Engineer: The site centres on an isoleucine in a strand dotted with acidic residues. The target is an organic solvent tolerance-like N-terminal domain-containing protein from Gammaproteobacteria, possibly just one domain, and we have a 72-residue minibinder.

Target: MKSWKQMFYRSFLLFLLFFLASKASSTEYEIQAEMVEIDTEKNFIKYLEKVTFNSNEISFKANELIVNQNNEQIDASGSPIELSFRENGEKINGQANKLQIIQNTLFLRDNVIIFRQGNEIKTQEVKIILKEND

Starting binder: EEEEDRFEVVLIVRKGGGVYRLRAYAKSSSEARELQRLFQKLAEAAKKGEKTPEEIREELRRLRFRLRLERQ

Folding the sequences together gives this model.
């Protein structure tokens, strides 16, 4: 027979799940994937399989994405990563095999293609300063 | 397709020289996100030595998630 501690713990866990699901958060981005790994010895969250990333400034699809929990640096890879971002109200599409977000800066690397106003720009590396939200 | 467990969240706990994988499955991305956030909080408790992999599994088994605990 379960003790009073286990009854309290069940109620606490259900309550905690409710808070996690319903809490208003400062949601700068959302990440979805079919597999997520959390390792107690590593300060990374690893997203695997059909990864999507969405924020006000950028959206992309990748094969793998790692979030460093210490500094929230994001590293993603794909074959390719397909992305879109906004610049002065204009939606710009692109692709690259590697993507990194450090603070407010987006880096694209490895076979980068940017599509803008019907034009293609092909390069090996691009640096984009993400704009703050209005 | 519609009701499959398509999403998997894995908590990896290292204790006593063992590596334990707790796998939980979800049917939707919203469930998976909720499960991920719970696992992040449980990961902190495990890092502090407050919970074992077995204690975490026992606490979670009454929730509606399908679980599997493995030792490597």
């Amino acid at each position: 027979m379960k003790s009073w501690k286990q009854m309290f713990y069940r109620s606490f866990l259900l309550f905690l799940l409710f808070f996690l699901a319903s809490k208003a958060s400062s949601t700068e981005y959302e990440i979805q994937a079919e597999m997520v790994e959390i390792d107690t010895e590593k300060n990374f969250i690893k997203y695997l399989e059909k990864v999507t990333f969405n924020s006000n400034e950028i959206s992309f699809k990748a094969n793998e994405l790692i979030v460093n929990q210490n500094n929230e640096q994001i590293d993603a890879s794909g074959s390719p990563i397909e992305l879109s971002f906004r610049e002065n109200g204009e939606k710009i599409n692109g692709q690259a095999n590697k993507l990194q977000i450090i603070q407010n800066t987006l880096f694209l690397r490895d076979n980068v293609i940017i599509f803008r106003q019907g034009n293609e720009i092909k390069t090996q590396e691009v640096k984009i300063i993400l704009k703050e939200n209005d | 397709e519609e009701e499959e467990d398509r999403f998997e969240v894995v908590l990896i706990v290292r204790k006593g020289g063992g590596v334990y994988r707790l796998r939980a499955y979800a049917k939707s991305s919203s469930e998976a996100r909720e499960l991920q956030r719970l696992f992040q909080k449980l990961a902190e408790a495990a890092k502090k030595g407050e919970k074992t992999p077995e204690e975490i599994r026992e606490e979670l088994r009454r929730l509606r998630f399908r679980l599997r605990l493995e030792r490597q």

How do they meet?

Analyst: The binder's first strand pairs, backbone to backbone, with the target strand around that isoleucine, Ile38. Its first helix reaches target Glu30, Asn43, Ile45 and Tyr47. All structures and outcomes here are computed predictions, not measurements. Each variant mutates the template, meaning the best binder so far.

Engineer: How would you classify binding with Val10→Ile, Gln40→Thr and Phe65→Ala?

Analyst: Predicted to decrease, with no reliable pose. Binder Val10 pairs with target Val36 and Ile38, helix residue Gln40 rests on target Ile45, and Phe65 has no steady contact. Threonine may fall short of Ile45, but no mutation is isolated.

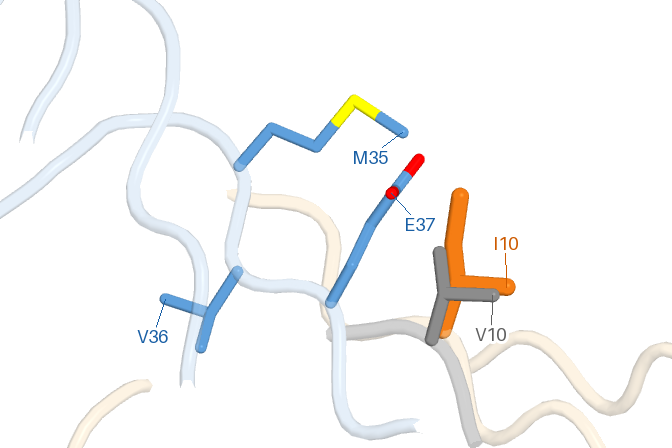
Val10→Ile overlaid on the earlier pose by Met35, Val36 and Glu37, with the old side chain gray, the new one orange and target residues blue. In every panel, a dashed line is a polar contact in that particular model; the discussion ignores those that don't recur across predictions.

Engineer: What is your best estimate for Phe7→Leu with Arg61→Leu?

Analyst: Binding weakens greatly, by this estimate, and the placement becomes uncertain. Binder Phe7 lies against target Glu34, a contact leucine may fill less well. Arg61, in the second helix, has no stable contact, though it could matter to the fold.

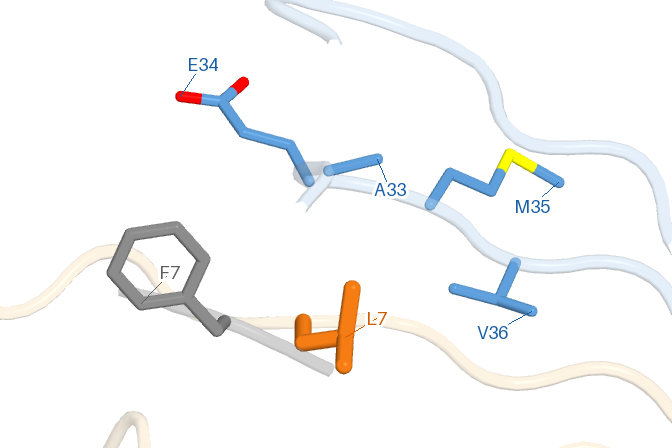
Phe7→Leu near target Ala33, Glu34, Met35 and Val36.

Engineer: True or false: Glu8→Asp with Val9→Thr binds less tightly than the template.

Analyst: True, as modelled, with no dependable pose. Binder Glu8 makes backbone hydrogen bonds to target Glu34 and Val36, while Val9 grazes target Val36 and Ile38. Aspartate is a poor strand former and threonine adds polarity beside greasy residues, so either could hurt.

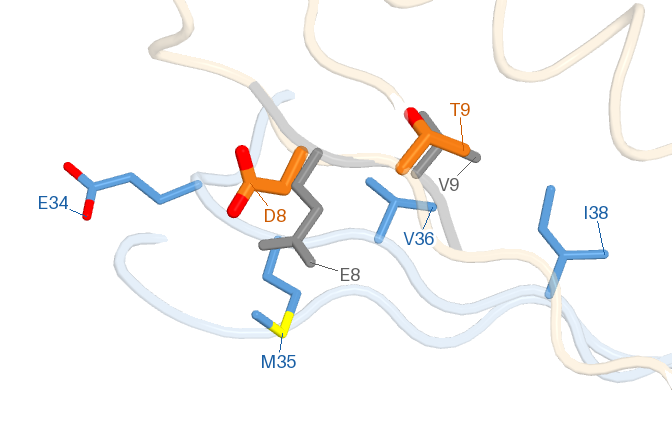
Glu8→Asp and Val9→Thr beside target Glu34, Val36 and Ile38.

Engineer: Do Val10→Leu, Leu11→Met and Leu38→Gln weaken the interaction?

Analyst: Yes, sharply, in a prediction that finds no convincing pose. Position 10 loses the beta branching that suits strands, and Leu11, which packs against target Ile38, becomes more flexible. The binder's own Leu38 has no steady contact, but glutamine might unsettle its helix.

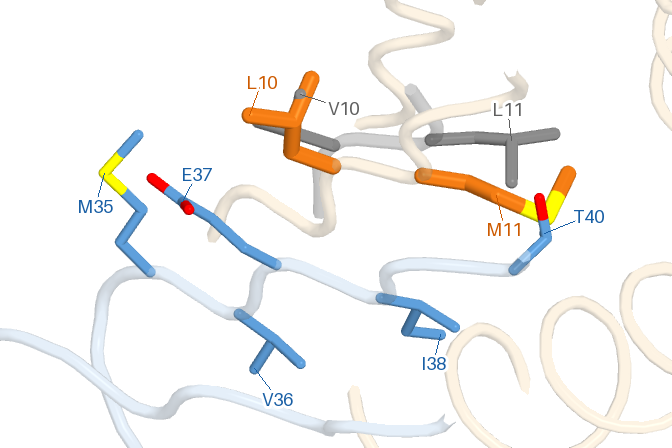
Val10→Leu and Leu11→Met along target Met35 to Ile38 and Thr40.

Engineer: Would Val10→Gly with Arg37→Ile improve, impair or maintain binding?

Analyst: Likely impair it, and the model cannot place the binder confidently. Glycine removes the side chain resting on target Glu37 and probably loosens the paired strand. Binder Arg37, on the helix, has no lasting contact to lose.

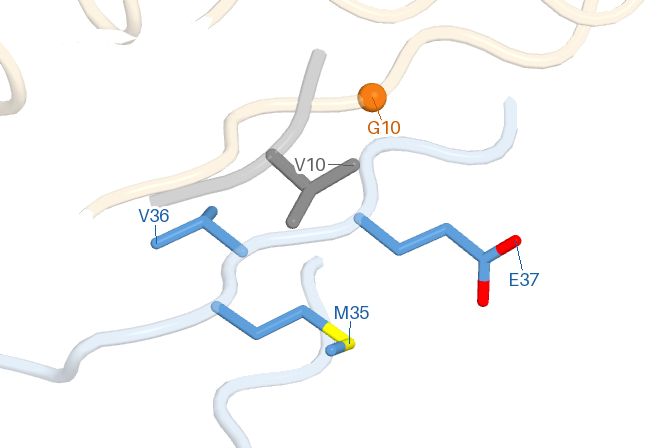
Val10→Gly opposite target Met35, Val36 and Glu37.

Engineer: Does Glu8→Gln with Arg14→Pro make a weaker or stronger partner?

Analyst: Stronger, the prediction suggests, so this becomes the template. Gln8 keeps the backbone pairing and sheds a negative charge near an acidic strand. Pro14 simply packs against target Glu41, giving up arginine's salt bridges to target Asp39 and Glu41 and its hydrogen bond to Thr40. Binder Val13 also eases off Thr40. Arginine's like charge near target Lys42 is gone, which may help compensate.

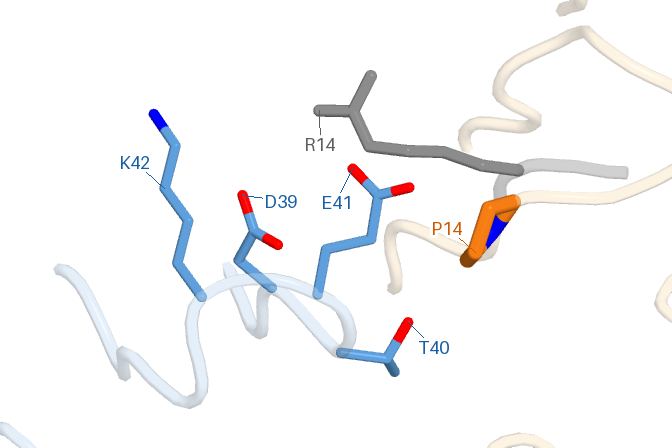
Arg14→Pro beside target Asp39, Thr40, Glu41 and Lys42.

Engineer: How would you classify Arg6→Gln with Val9→Leu?

Analyst: Predicted binding is about unchanged, and the template stays. Gln6, in a loop, removes a like charge near target Lys50 and only brushes Glu34. Leu9 now packs against target Val36, and binder Phe39 against Ile38, but the closer packing brings no net gain.

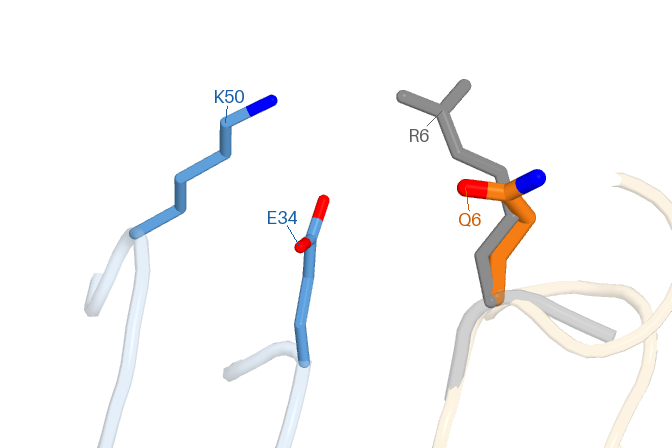
Arg6→Gln near target Glu34 and Lys50.

Engineer: And your estimate for Leu11→Lys with Ala43→Arg?

Analyst: Binding weakens severely, by this estimate, leaving no trustworthy pose. Binder Leu11 covers target Ile38, and Ala43 on the helix just reaches target Ile38 and Thr40. Long, charged side chains probably suit this nonpolar spot badly.

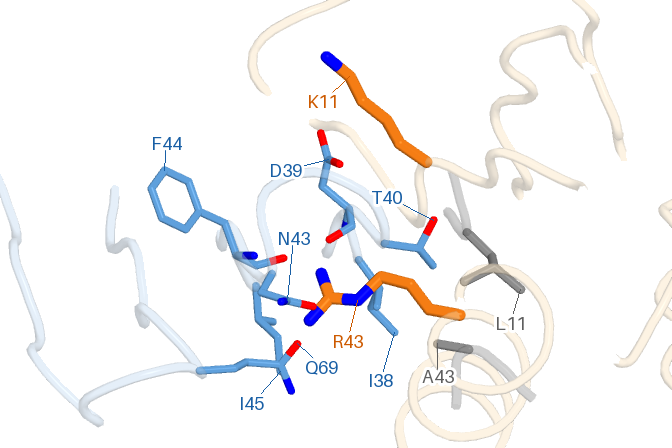
Ala43→Arg and Leu11→Lys overlaid on the earlier pose near target Ile38, Thr40, Asn43 and Ile45.

Engineer: True or false: Glu4→Asp, Val10→Ile and Phe39→Leu together bind less tightly.

Analyst: False; the modelled binding is tighter, and all three carry forward. Ile10 retains the backbone bonds and the packing on target Glu37, and its extra carbon accompanies new packing on Met35. Binder Asp4 stays uninvolved, and Leu39 skims target Ile38 as phenylalanine does. Ile10 is the plausible contributor, which would point to its companion mutations in the first variant's decline.

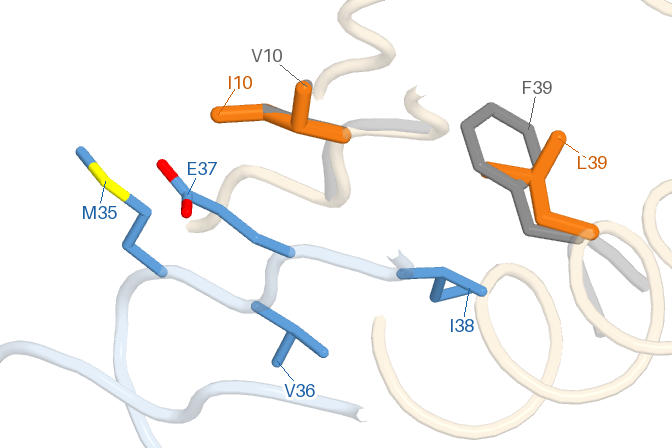
Val10→Ile and Phe39→Leu against target Met35, Val36, Glu37 and Ile38.

Engineer: Do Phe7→Leu, Leu39→Ile and Ala43→Trp weaken the interaction?

Analyst: Yes, the predicted loss is large, and no clear pose emerges. Tryptophan may crowd target Ile38 and Thr40, isoleucine suits a helix less than leucine, and the ring against target Glu34 is removed again.

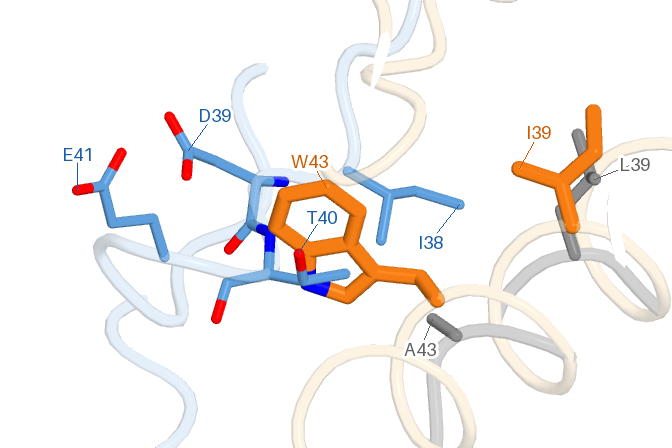
Ala43→Trp and Leu39→Ile overlaid on the earlier pose near target Ile38 to Glu41.

Engineer: Would Val13→Ala, Arg33→Lys and Lys47→Arg improve, impair or maintain binding?

Analyst: Likely impair it badly, with the docking left unresolved. Binder Arg33 forms a salt bridge with target Glu30, Lys47 packs against target Thr40 and hydrogen-bonds to Asn43, and Val13 grazes Thr40. The charges are conserved, so side-chain geometry or alanine's weaker strand preference may be responsible.

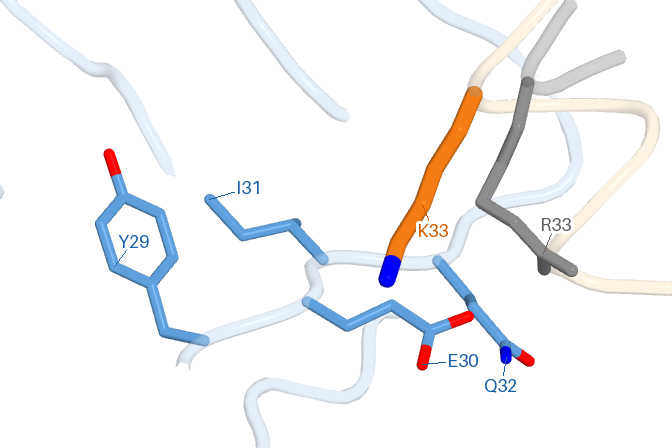
Arg33→Lys overlaid on the earlier pose by target Tyr29, Glu30, Ile31 and Gln32.

Engineer: Is Leu11→Ala with Lys47→Tyr a weaker or stronger partner?

Analyst: Much weaker, it appears from the model, and the binder shifts. Ala11 hardly reaches target Ile38. Tyr47 of the binder still lies on target Thr40 but lacks the hydrogen bond to Asn43. Both losses could contribute.

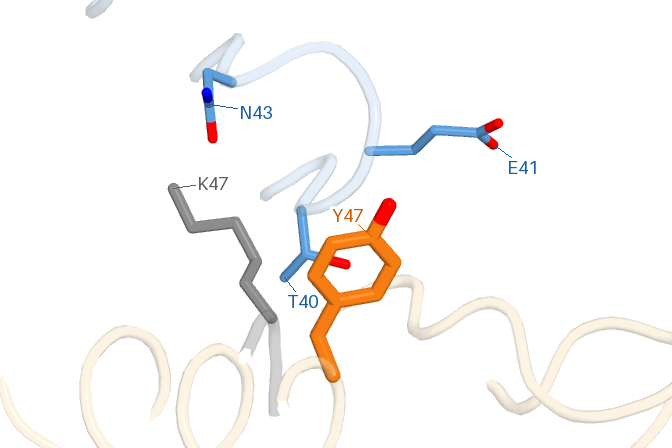
Lys47→Tyr near target Thr40, Glu41 and Asn43.

Engineer: How would you classify Arg6→Glu with Val9→Leu?

Analyst: Predicted binding is greatly decreased, without a credible pose. Leu9 is tolerated alongside Gln6 in an earlier template, so suspicion falls on Glu6. It removes the like charge near target Lys50 but may be repelled by target Glu34.

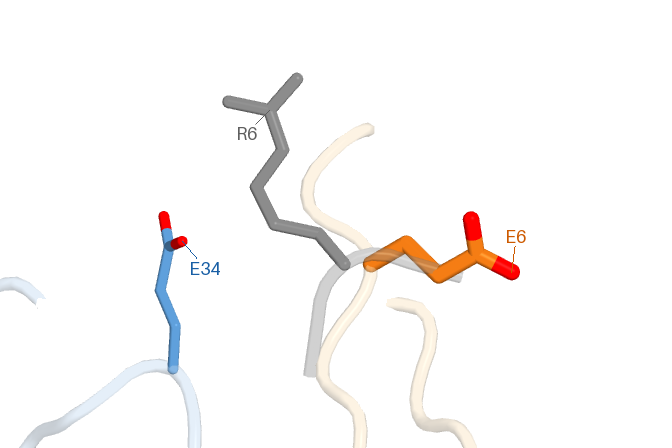
Arg6→Glu overlaid on the earlier pose near target Glu34.

Engineer: What do you estimate for Ile10→Val with Lys47→Pro?

Analyst: Binding weakens, by this estimate. Val10 keeps the strand pairing but loses target Met35. Pro47 loses target Thr40 and Asn43 and may disturb the helix. Binder Arg6 no longer sits near target Lys50, which seems too little to compensate.

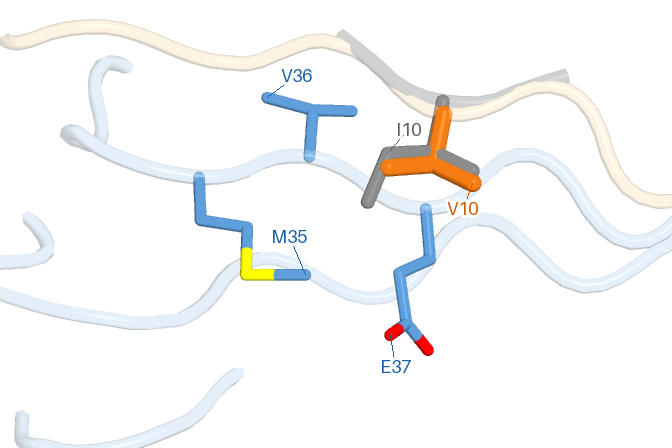
Ile10→Val by target Met35, Val36 and Glu37, with the old binder overlaid on the new pose.

Engineer: True or false: Ser29→Pro with Gln72→Ser binds less tightly.

Analyst: False; it is predicted to bind more tightly and becomes the template. Binder position 29 only brushes target Gln32 before and after, and terminal position 72 has no steady contact either way. The contacts don't explain the gain, though proline may stiffen the start of the helix.

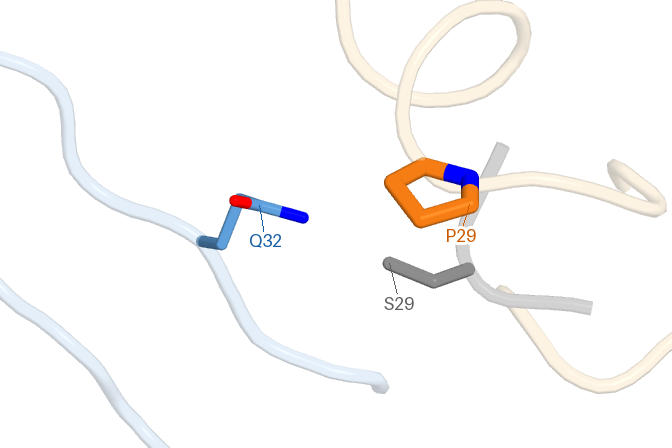
Ser29→Pro near target Gln32.

Engineer: Do Val13→Ile, Arg21→Leu and Lys47→Arg weaken the interaction?

Analyst: Yes, in the model. Leu21, on the second strand, loses arginine's salt bridge to target Glu37. Arg47 keeps target Thr40 but not the bond to Asn43, and Ile13 still just grazes Thr40. Binder Val9, Leu11 and Pro29 gain packing on target Ile38, Thr40 and Gln32, respectively, but the polar losses apparently outweigh that.

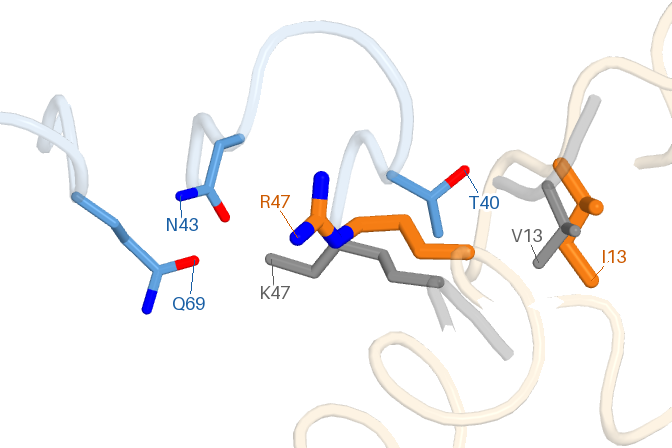
Lys47→Arg and Val13→Ile near target Thr40, Asn43 and Gln69.

Engineer: Would Ile12→Phe with Lys47→Asn improve, impair or maintain binding?

Analyst: Likely impair it heavily, and no reliable complex forms. Binder Ile12 rests on target Glu37 and pairs with Ile38 and Thr40, where a bulky ring might upset the fit. Asparagine may be too short to reach target Asn43.

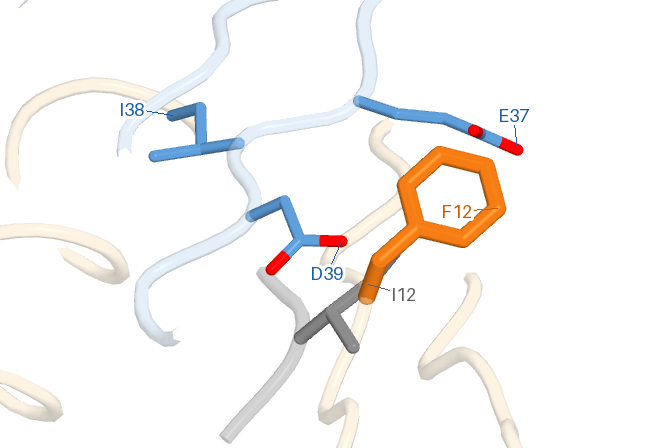
Ile12→Phe overlaid on the earlier pose by target Glu37, Ile38 and Asp39.

Engineer: Is Phe7→Tyr with Val13→Pro a weaker or stronger partner?

Analyst: Far weaker, as predicted, with its position in doubt. Tyrosine adds a hydroxyl to the ring beside target Glu34. Proline, lacking an amide hydrogen, could distort the strand right next to binder Ile12's backbone bonds. Their effects can't be separated.

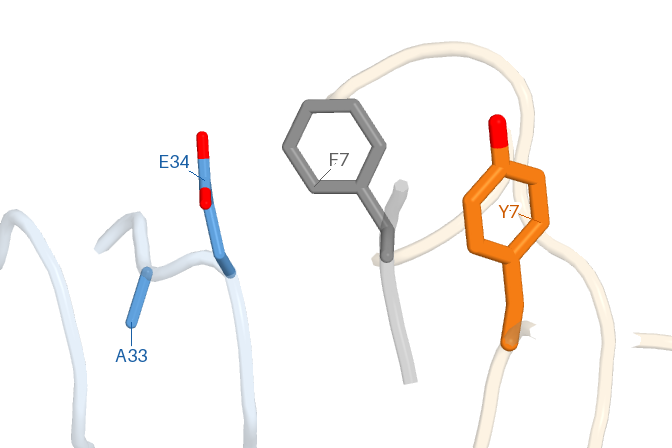
Phe7→Tyr overlaid on the earlier pose by target Ala33 and Glu34.

Engineer: How would you classify Gly18→Lys with Leu39→Met?

Analyst: Predicted binding is increased, and both are kept. Binder position 18, on the second strand, has no steady contact before or after, and Met39 skims target Ile38 as leucine does. The contacts leave this unexplained; replacing glycine may steady the strand.

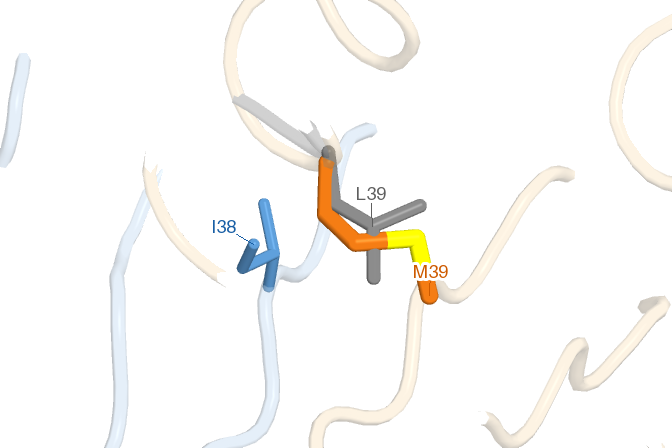
Leu39→Met near target Ile38, with the old binder overlaid on the new pose.

Engineer: Which design is best overall?

Analyst: That last one, with a confidently modelled interface and far better predicted binding than the start. It carries Glu4→Asp, Glu8→Gln, Val10→Ile, Arg14→Pro, Gly18→Lys, Ser29→Pro, Phe39→Met and Gln72→Ser.

Final binder: EEEDDRFQVILIVPKGGKVYRLRAYAKSPSEARELQRLMQKLAEAAKKGEKTPEEIREELRRLRFRLRLERS

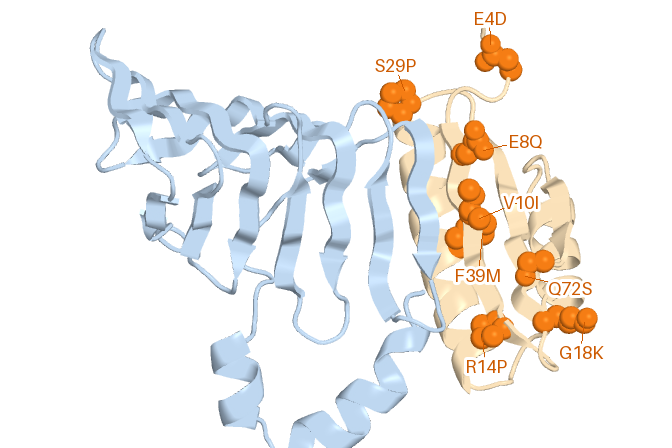
The final complex, with the target pale blue, the binder pale orange and side chains that differ from the start as orange spheres.

Engineer: So what does this target want from a binder?

Analyst: The predictions favor a strand whose positions 8, 10 and 12 pair with target Glu34, Val36, Ile38 and Thr40. They favor neutral glutamine at 8, isoleucine at 10 and 12, and nonpolar packing from Phe7, Val9, Leu11 and Pro14 on target Glu34, Val36, Ile38 and Glu41, respectively.

Around that strand, binder Arg6, Arg21 and Arg33 form salt bridges with target Glu34, Glu37 and Glu30, although glutamine seems tolerable at 6. On the helix, Gln36 hydrogen-bonds to target Tyr47, Gln40 covers target Ile38 and Ile45, and Lys47 reaches target Thr40 and Asn43.

Since mutations come in groups, individual preferences remain inferences. With that caution, the predictions argue against an acid at binder position 6, glycine at 10, a small or charged residue at 11, proline at 13, bulk at 43, and replacing Phe7 or Lys47.